Side-chain swaps in a minibinder against a Bifidobacterium cupin region

The target is a putative cupin region from Bifidobacterium.

Target sequence: MDAIRMTSAHTALMEQFPIEKDAIERHSIIENPLVQNELVVLDAGQEIAEHASDQLVIVTLINGSIEFTVQDTVQYMHGGDVIYMVPGELHKVKAMEQSYMSLTKINAKAVDCLEDEEAEKEAKALEKEEADAGKCDGCGCGK

Starting minibinder sequence: SKLEPELFILVLQLTQHVNAIAALLMIIKDLKKNGADEKTIRKYRRAYRKVIKELIKTYKKFRKVLKKYEEEEAAQ

Computed backbone of the complex, before any changes:
Amino acid sequence: MDAIRMTSAHTALMEQFPIEKDAIERHSIIENPLVQNELVVLDAGQEIAEHASDQLVIVTLINGSIEFTVQDTVQYMHGGDVIYMVPGELHKVKAMEQSYMSLTKINAKAVDCLEDEEAEKEAKALEKEEADAGKCDGCGCGK
Amino acid sequence: SKLEPELFILVLQLTQHVNAIAALLMIIKDLKKNGADEKTIRKYRRAYRKVIKELIKTYKKFRKVLKKYEEEEAAQ
Repeated sequence: MDAIRMTSAHTALMEQFPIEKDAIERHSIIENPLVQNELVVLDAGQEIAEHASDQLVIVTLINGSIEFTVQDTVQYMHGGDVIYMVPGELHKVKAMEQSYMSLTKINAKAVDCLEDEEAEKEAKALEKEEADAGKCDGCGCGK
Repeated sequence: SKLEPELFILVLQLTQHVNAIAALLMIIKDLKKNGADEKTIRKYRRAYRKVIKELIKTYKKFRKVLKKYEEEEAAQ
């Protein structure tokens, strides 16, 4: 493999996913019940309001600069930085400059469902016979 | 969520699984669009499912290590 010098891994991003003035744009890369991944494109000054997720959230800042607050701890991220929030941690984002970030969410409930594979096989046989076979209150195995 | 290096390495591994999943989904989409035979598409779907299983395995490790760390903090 030749040594590829990427003058900016973000040059193609700016051409394919240009920054929209005063906006946040989200581009879905992976969408399934276990894992979601999006490219989030933020103009400078844009904010994502404080919230928590019941999923593990991982953010990789591809390019730009963001103020990332987890609980009450403020962290300033630059390109290449990675942060994660476990389920229940409050977080918010402010783009200090035009920014591209990769946002990943992993569904703990779906993982727990698959963790109980043998019990799930028995439950599946029963679920097929019921009208609501795709729903499970303690386990979201209705995918 | 800046902690033990072991947790951070697991987060990076999860990121690599996600990258592989994204690449495999794009390959499968392109194969379908270009009319590739079902045997070829099935091969990549199997690879995709293998990476999903690895992601689940890595996530379970992450939870186990995180719980251990939280218990050590509570025991101070």

All structures and binding outcomes here are computed predictions, and none comes from an experiment.

The first candidate, K29R, leaves predicted binding about unchanged. Neither lysine nor arginine at this position in the binder's first helix holds a steady contact with the target, and the positive charge is conserved. The starting design remains the running best.

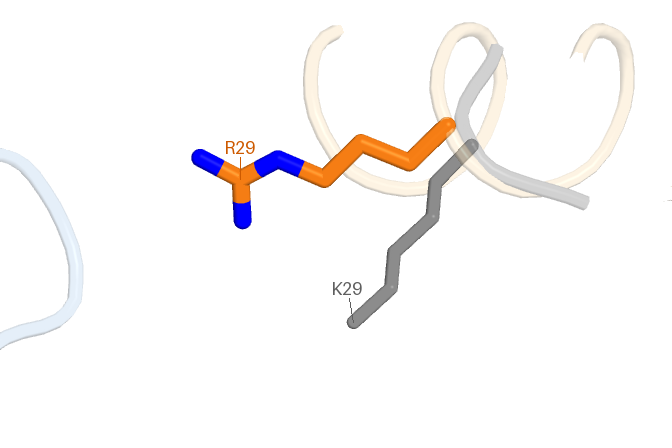
K29R, with no target residue near enough to draw; close-ups show old side chains in gray, new ones in orange and target residues in blue. These views use one predicted model apiece and draw its polar contacts as dashes; the text counts only contacts that most of the models share.

F8I scores about level with the running best and is not kept. The binder's Phe8, in the first helix, rests against target Val82. The smaller isoleucine loses that contact and the binder repositions, which suggests that the ring is dispensable.

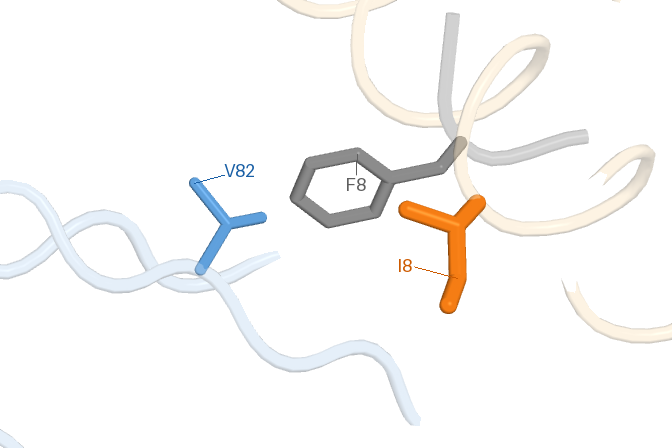
F8I beside target Val82.

R63F, in the second helix, is computed to be roughly neutral and is set aside. Binder Arg63 forms a salt bridge with target Asp112, whereas phenylalanine lies against the target's Leu56 and Pro87 in an altered pose. Nonpolar contact may compensate for the lost charge pair.

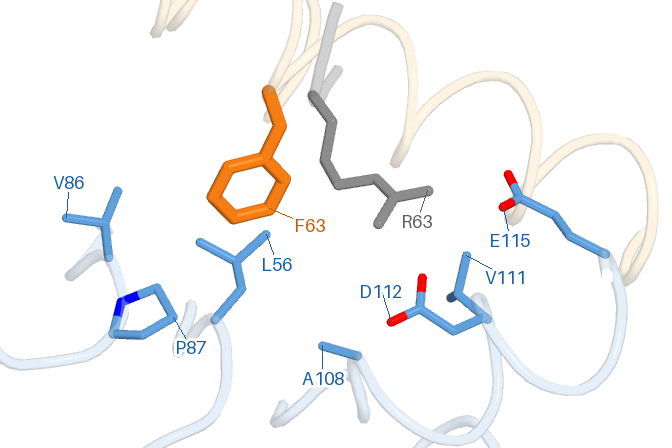
R63F with target residues including Leu56, Pro87 and Asp112.

The swap I52Q is expected to enhance affinity, and this candidate becomes the running best. Both isoleucine and glutamine, in the binder's second helix, touch Leu34 in a target loop. The binder settles differently, perhaps helped by the unbranched, flexible glutamine, but the contacts alone do not explain the gain.

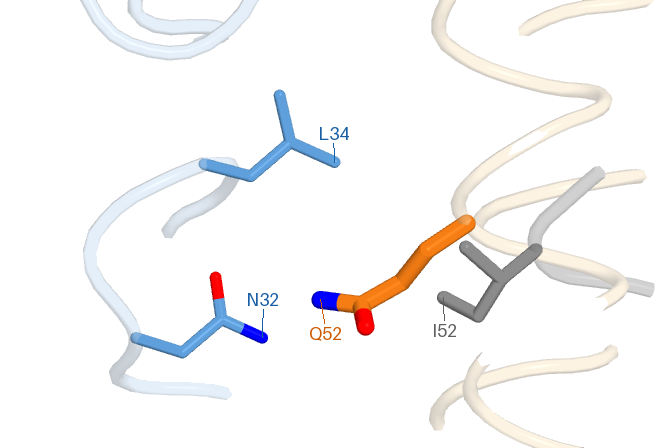
I52Q near target Asn32 and Leu34.

With V11L, predicted binding is much the same, so the running best stands. Either side chain in the binder's first helix meets target Ile58 and Tyr84. Elsewhere, binder Leu3 gains target Tyr84 and binder Val18 trades target Asn37 for Val35 and Ile106, while binder Ile21 and Ile56 lose target Ile30 and Leu34, respectively. These changes appear to cancel.

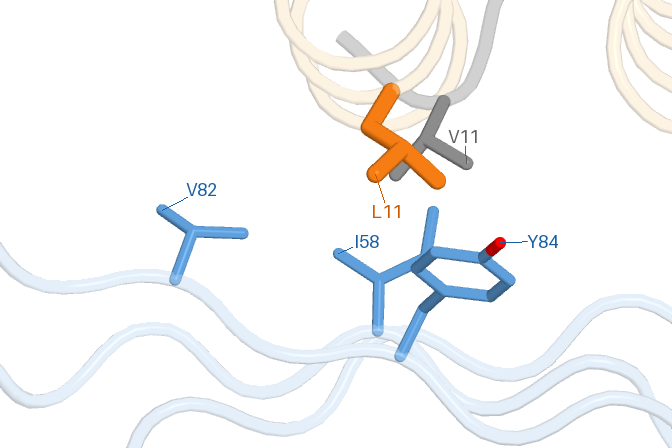
V11L among target Ile58, Val82 and Tyr84.

R63H scores below the running best and is dropped. The salt bridge to target Asp112 disappears, and histidine, shorter and mostly uncharged, finds no lasting partner. Unlike phenylalanine earlier, it seems to offer nothing in exchange.

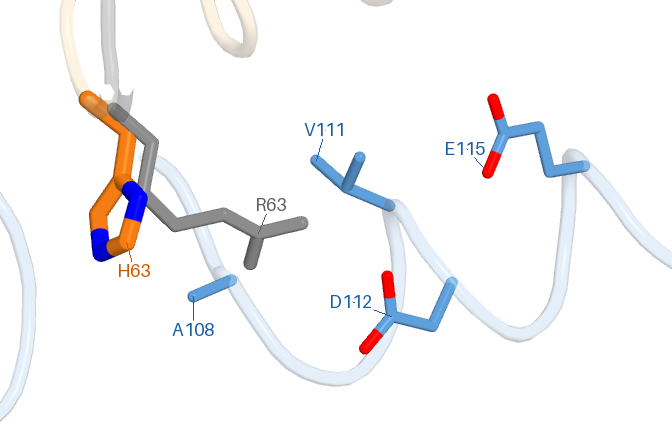
R63H near target Ala108, Val111, Asp112 and Glu115.

The pair L14Q and I21V is strongly disfavored by the calculation and is discarded. In the running best, these first-helix residues cover nonpolar strand positions of the target, Leu14 against Ile58 and Ile106, and Ile21 against Ile30. Afterward the binder cannot be placed reliably. A polar amide between isoleucines is a plausible cause, but the shortening at position 21 may also contribute.

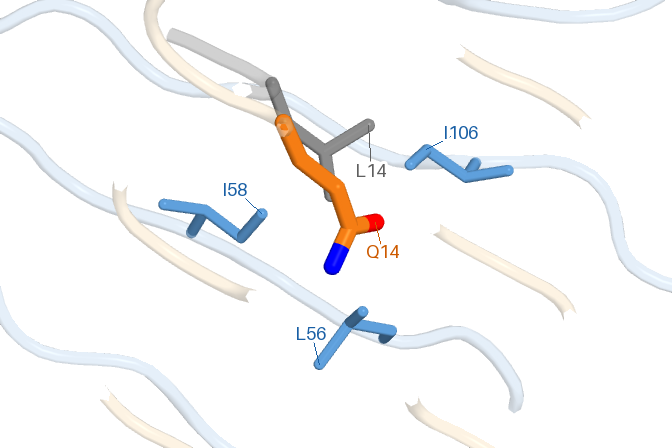
L14Q with target Leu56, Ile58 and Ile106.

For I21M, predicted binding is stronger, and the swap joins I52Q in the running best. Isoleucine sits against target Ile30, while methionine only grazes Ile30, Asn32 and Val35. However, binder Val18 and Leu55 both gain contact with target Val35, so the benefit may be indirect, with the pliable methionine letting its neighbors settle closer.

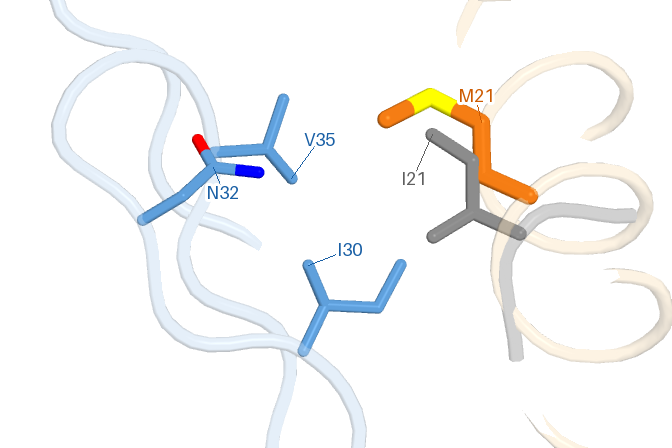
I21M beside target Ile30, Asn32 and Val35.

K43F, in the second helix, is expected to reduce affinity and is not retained. Neither side chain engages the target consistently, and binder Leu12 even gains target Val82. The contacts leave the decline unexplained.

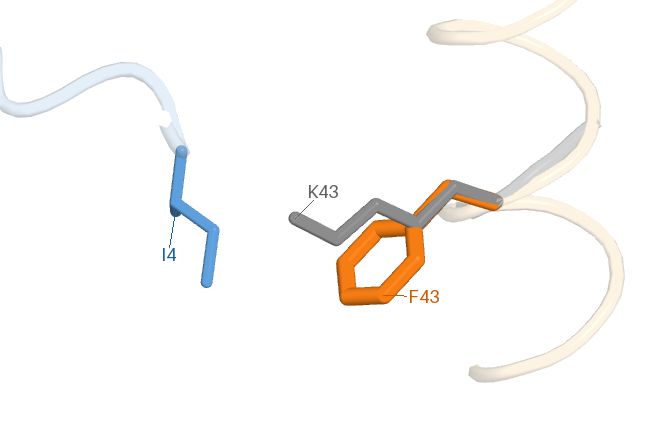
K43F near target Ile4, with the old binder superimposed on the new pose.

Together, Q52K and K60R make predicted binding much weaker, and neither is kept. Both lie in the binder's second helix. Lys52 still touches target Leu34, and Arg60 preserves the salt bridge that Lys60 makes with target Glu115, but it loses Val111 and the binder moves. That loss, or the new charge beside Leu34, could be responsible; the pair does not distinguish them.

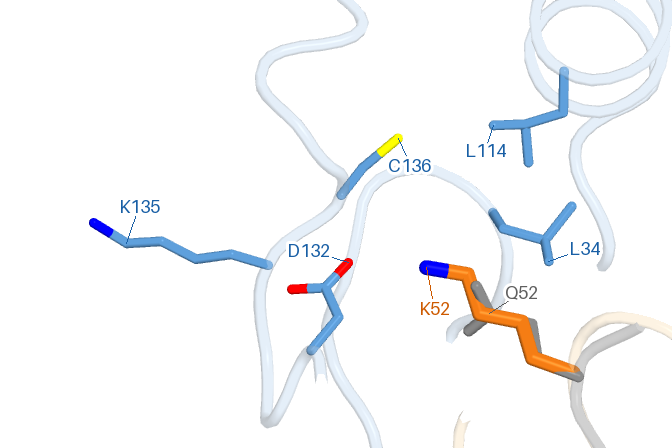
Q52K with target residues including Leu34, Leu114 and Asp132, the old binder superimposed on the new pose.

V18L is computed to be highly unfavorable and is rejected. The binder's Val18, in the first helix, fits against Val35, Asn37 and Thr104 on the target's strands. Leucine keeps Val35 and Thr104 but loses Asn37, and binder Leu55 parts from target Val35. The site probably has too little room for the longer side chain.

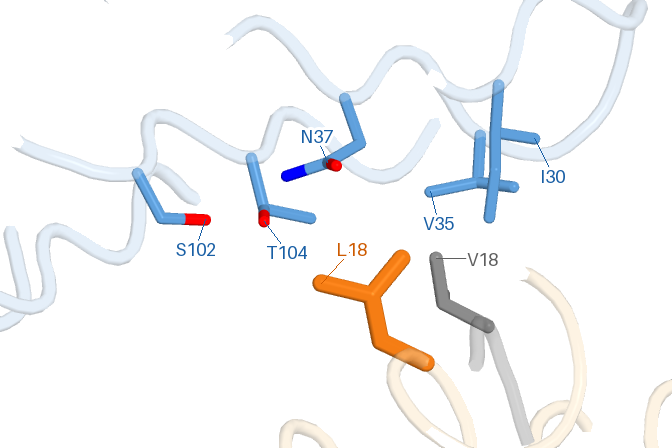
V18L among target Ile30, Val35, Asn37, Ser102 and Thr104.

A candidate combining F62L and R63T scores far below the running best and is dropped. Beforehand, binder Phe62 lies against target Leu56 and Tyr84, and Arg63 pairs with target Asp112; afterward no dependable binding arrangement emerges. Removing a ring and a charge together likely undermines this stretch of the second helix's interface, although the share of each swap is unknown.

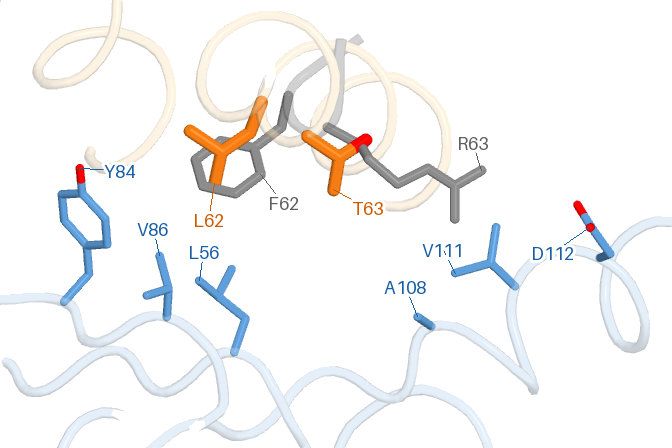
F62L and R63T with target residues including Leu56, Tyr84 and Asp112.

With A22K, predicted binding is weaker, leaving the running best in place. Alanine in the first helix touches target Ile30; lysine also reaches Ile29 and Asn37 and hydrogen-bonds to Ser102. Binder Met21 firms up against target Ile30 and Val35, and binder Leu12 gains target Val82, yet binder Val18 loses target Val35 and Thr104. The long side chain may win its contacts by unseating a more valuable neighbor.

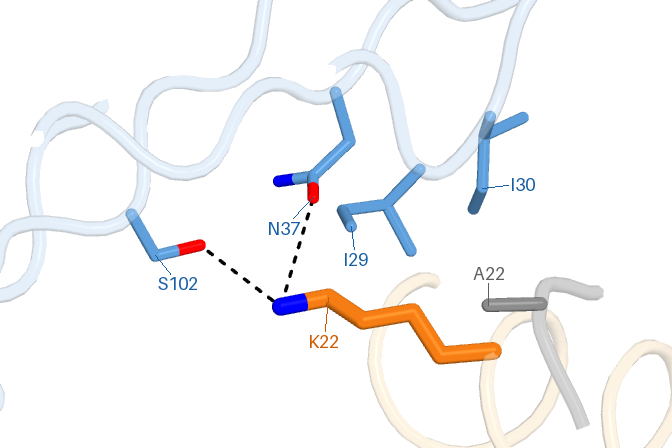
A22K with target Ile29, Ile30, Asn37 and Ser102.

L55F is expected to reduce affinity sharply and is not adopted. The binder's Leu55, in the second helix, meets target Leu34 and Val35, and phenylalanine adds Ile106. Binder Leu12 gains target Val82, but binder Val18 again loses target Val35 and Thr104. The ring plausibly acts as a wedge that lifts the middle of the first helix.

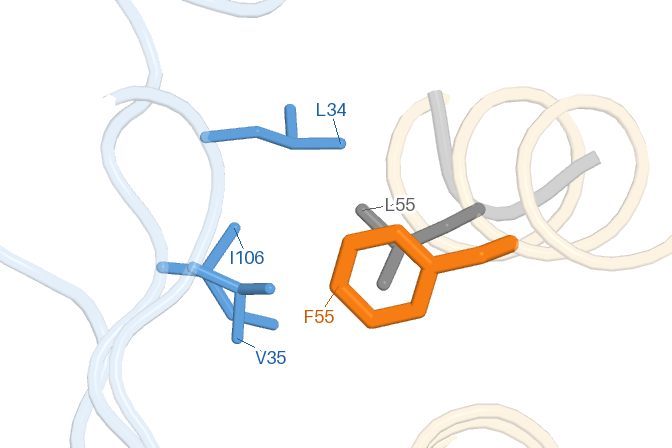
L55F against target Leu34, Val35 and Ile106.

F8Y makes little difference to predicted binding and is not carried forward. Tyrosine only brushes target Val82, which phenylalanine contacts steadily, and in the adjusted pose binder Leu12 takes up that contact. As with isoleucine, position 8 appears tolerant.

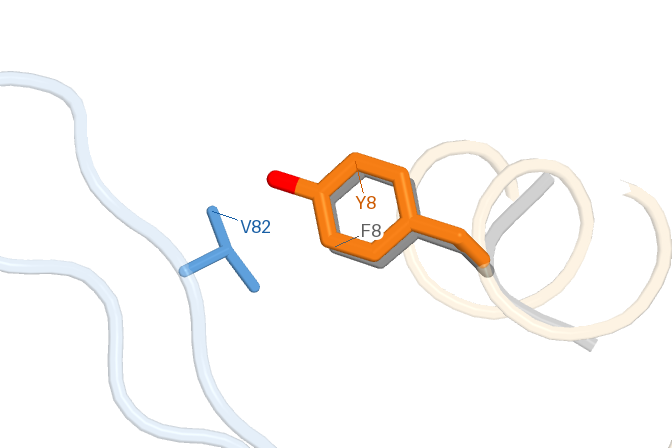
F8Y beside target Val82.

The calculation disfavors L7I, so the running best is unchanged. Leucine, early in the binder's first helix, skims target Tyr84, and isoleucine meets it more firmly. This does not account for the result, though a β-branched residue generally suits a helix less well.

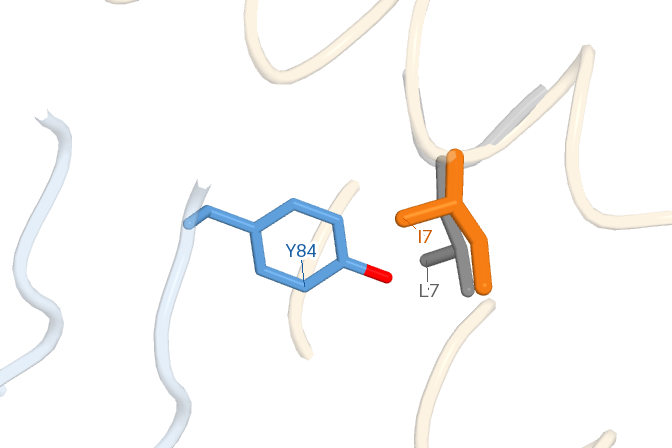
L7I beside target Tyr84.

The combination of A23D and L66Y is computed to be favorable and becomes the running best. In the first helix, Ala23 has no steady partner, whereas Asp23 touches target Ser8 and hydrogen-bonds to the backbone of target Ala9. In the second, Tyr66 maintains leucine's contact with target Val86. As the binder reorients, its Met26 gains target Ala9 and its Leu12 gains target Val82, while its Val18 loses target Val35. Aspartate suits the free backbone amides at the start of a helix, where Ala9 lies, but neither swap is tested alone.

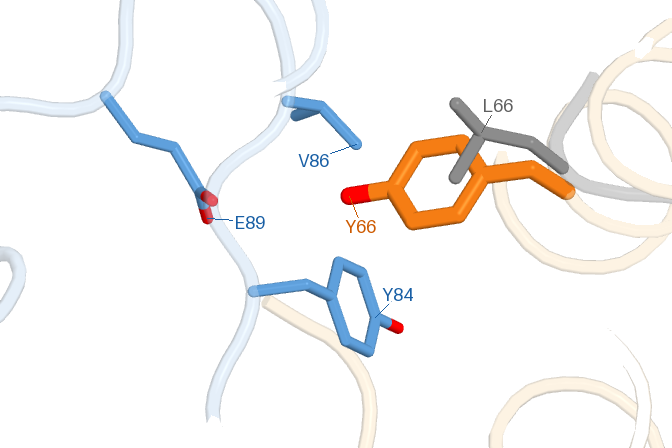
L66Y with target Tyr84, Val86 and Glu89.

Applied to this new running best, V18L makes predicted binding far weaker and is rejected again. Leucine keeps target Thr104 but exchanges Asn37 for Ile30. Binder Asp23 loses its hydrogen bond to target Ala9, and binder Leu55 loses its contact here with target Ile106. The same outcome in both backgrounds supports a size limit at position 18.

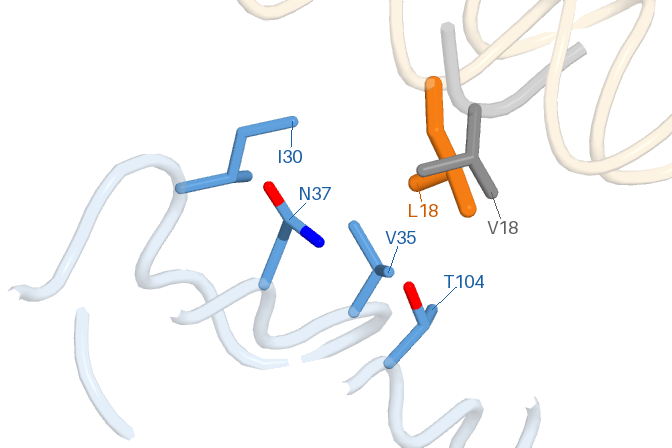
V18L with target Ile30, Val35, Asn37 and Thr104.

The best design overall carries I21M, A23D, I52Q and L66Y. It scores far above the starting design, and its interface is predicted with confidence.

Final sequence: SKLEPELFILVLQLTQHVNAMADLLMIIKDLKKNGADEKTIRKYRRAYRKVQKELIKTYKKFRKVYKKYEEEEAAQ

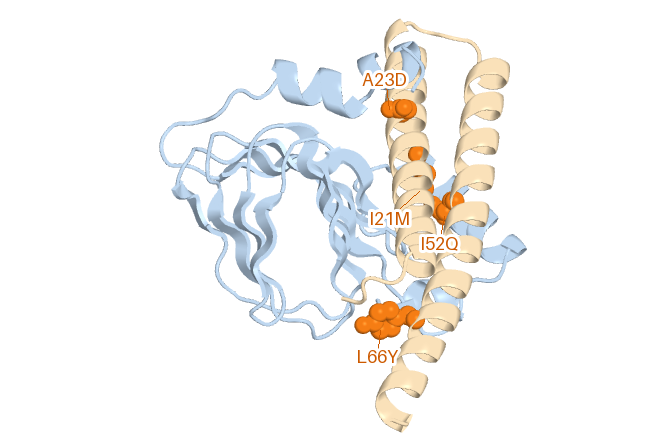
The final complex, with the target in pale blue, the binder in pale orange and side chains that differ from the start as orange spheres.

For this target, the predictions favor a largely nonpolar binder face with closely matched side-chain sizes. On the first helix, Val11 and Leu14 cover the target's Ile58, Tyr84 and Ile106, a compact Val18 fits against its Asn37 and Thr104, and Ala22 and Leu25 meet its Ile30. On the second, Leu55 lies against target Leu34, Val35 and Ile106, while the rings of Tyr59 and Phe62 span target Leu56 and nearby residues, including Val111 and Tyr84. Of these binder positions, 25 and 59 are never varied, and 14 and 62 only in pairs, so their requirements are less certain.

Around that core, the calculation favors flexible methionine at binder position 21, glutamine at 52, and Asp23 together with Tyr66. Position 63 is served by an arginine paired with target Asp112, or about equally in the starting design by phenylalanine, but less well by histidine. Position 8 tolerates isoleucine or tyrosine, and position 11 accepts leucine. The predictions argue against L7I, K43F and the paired swaps at 14 and 21, 52 and 60, and 62 and 63. Above all, they disfavor the added bulk tried at 18, 22 and 55, where new contacts repeatedly come at the expense of existing ones.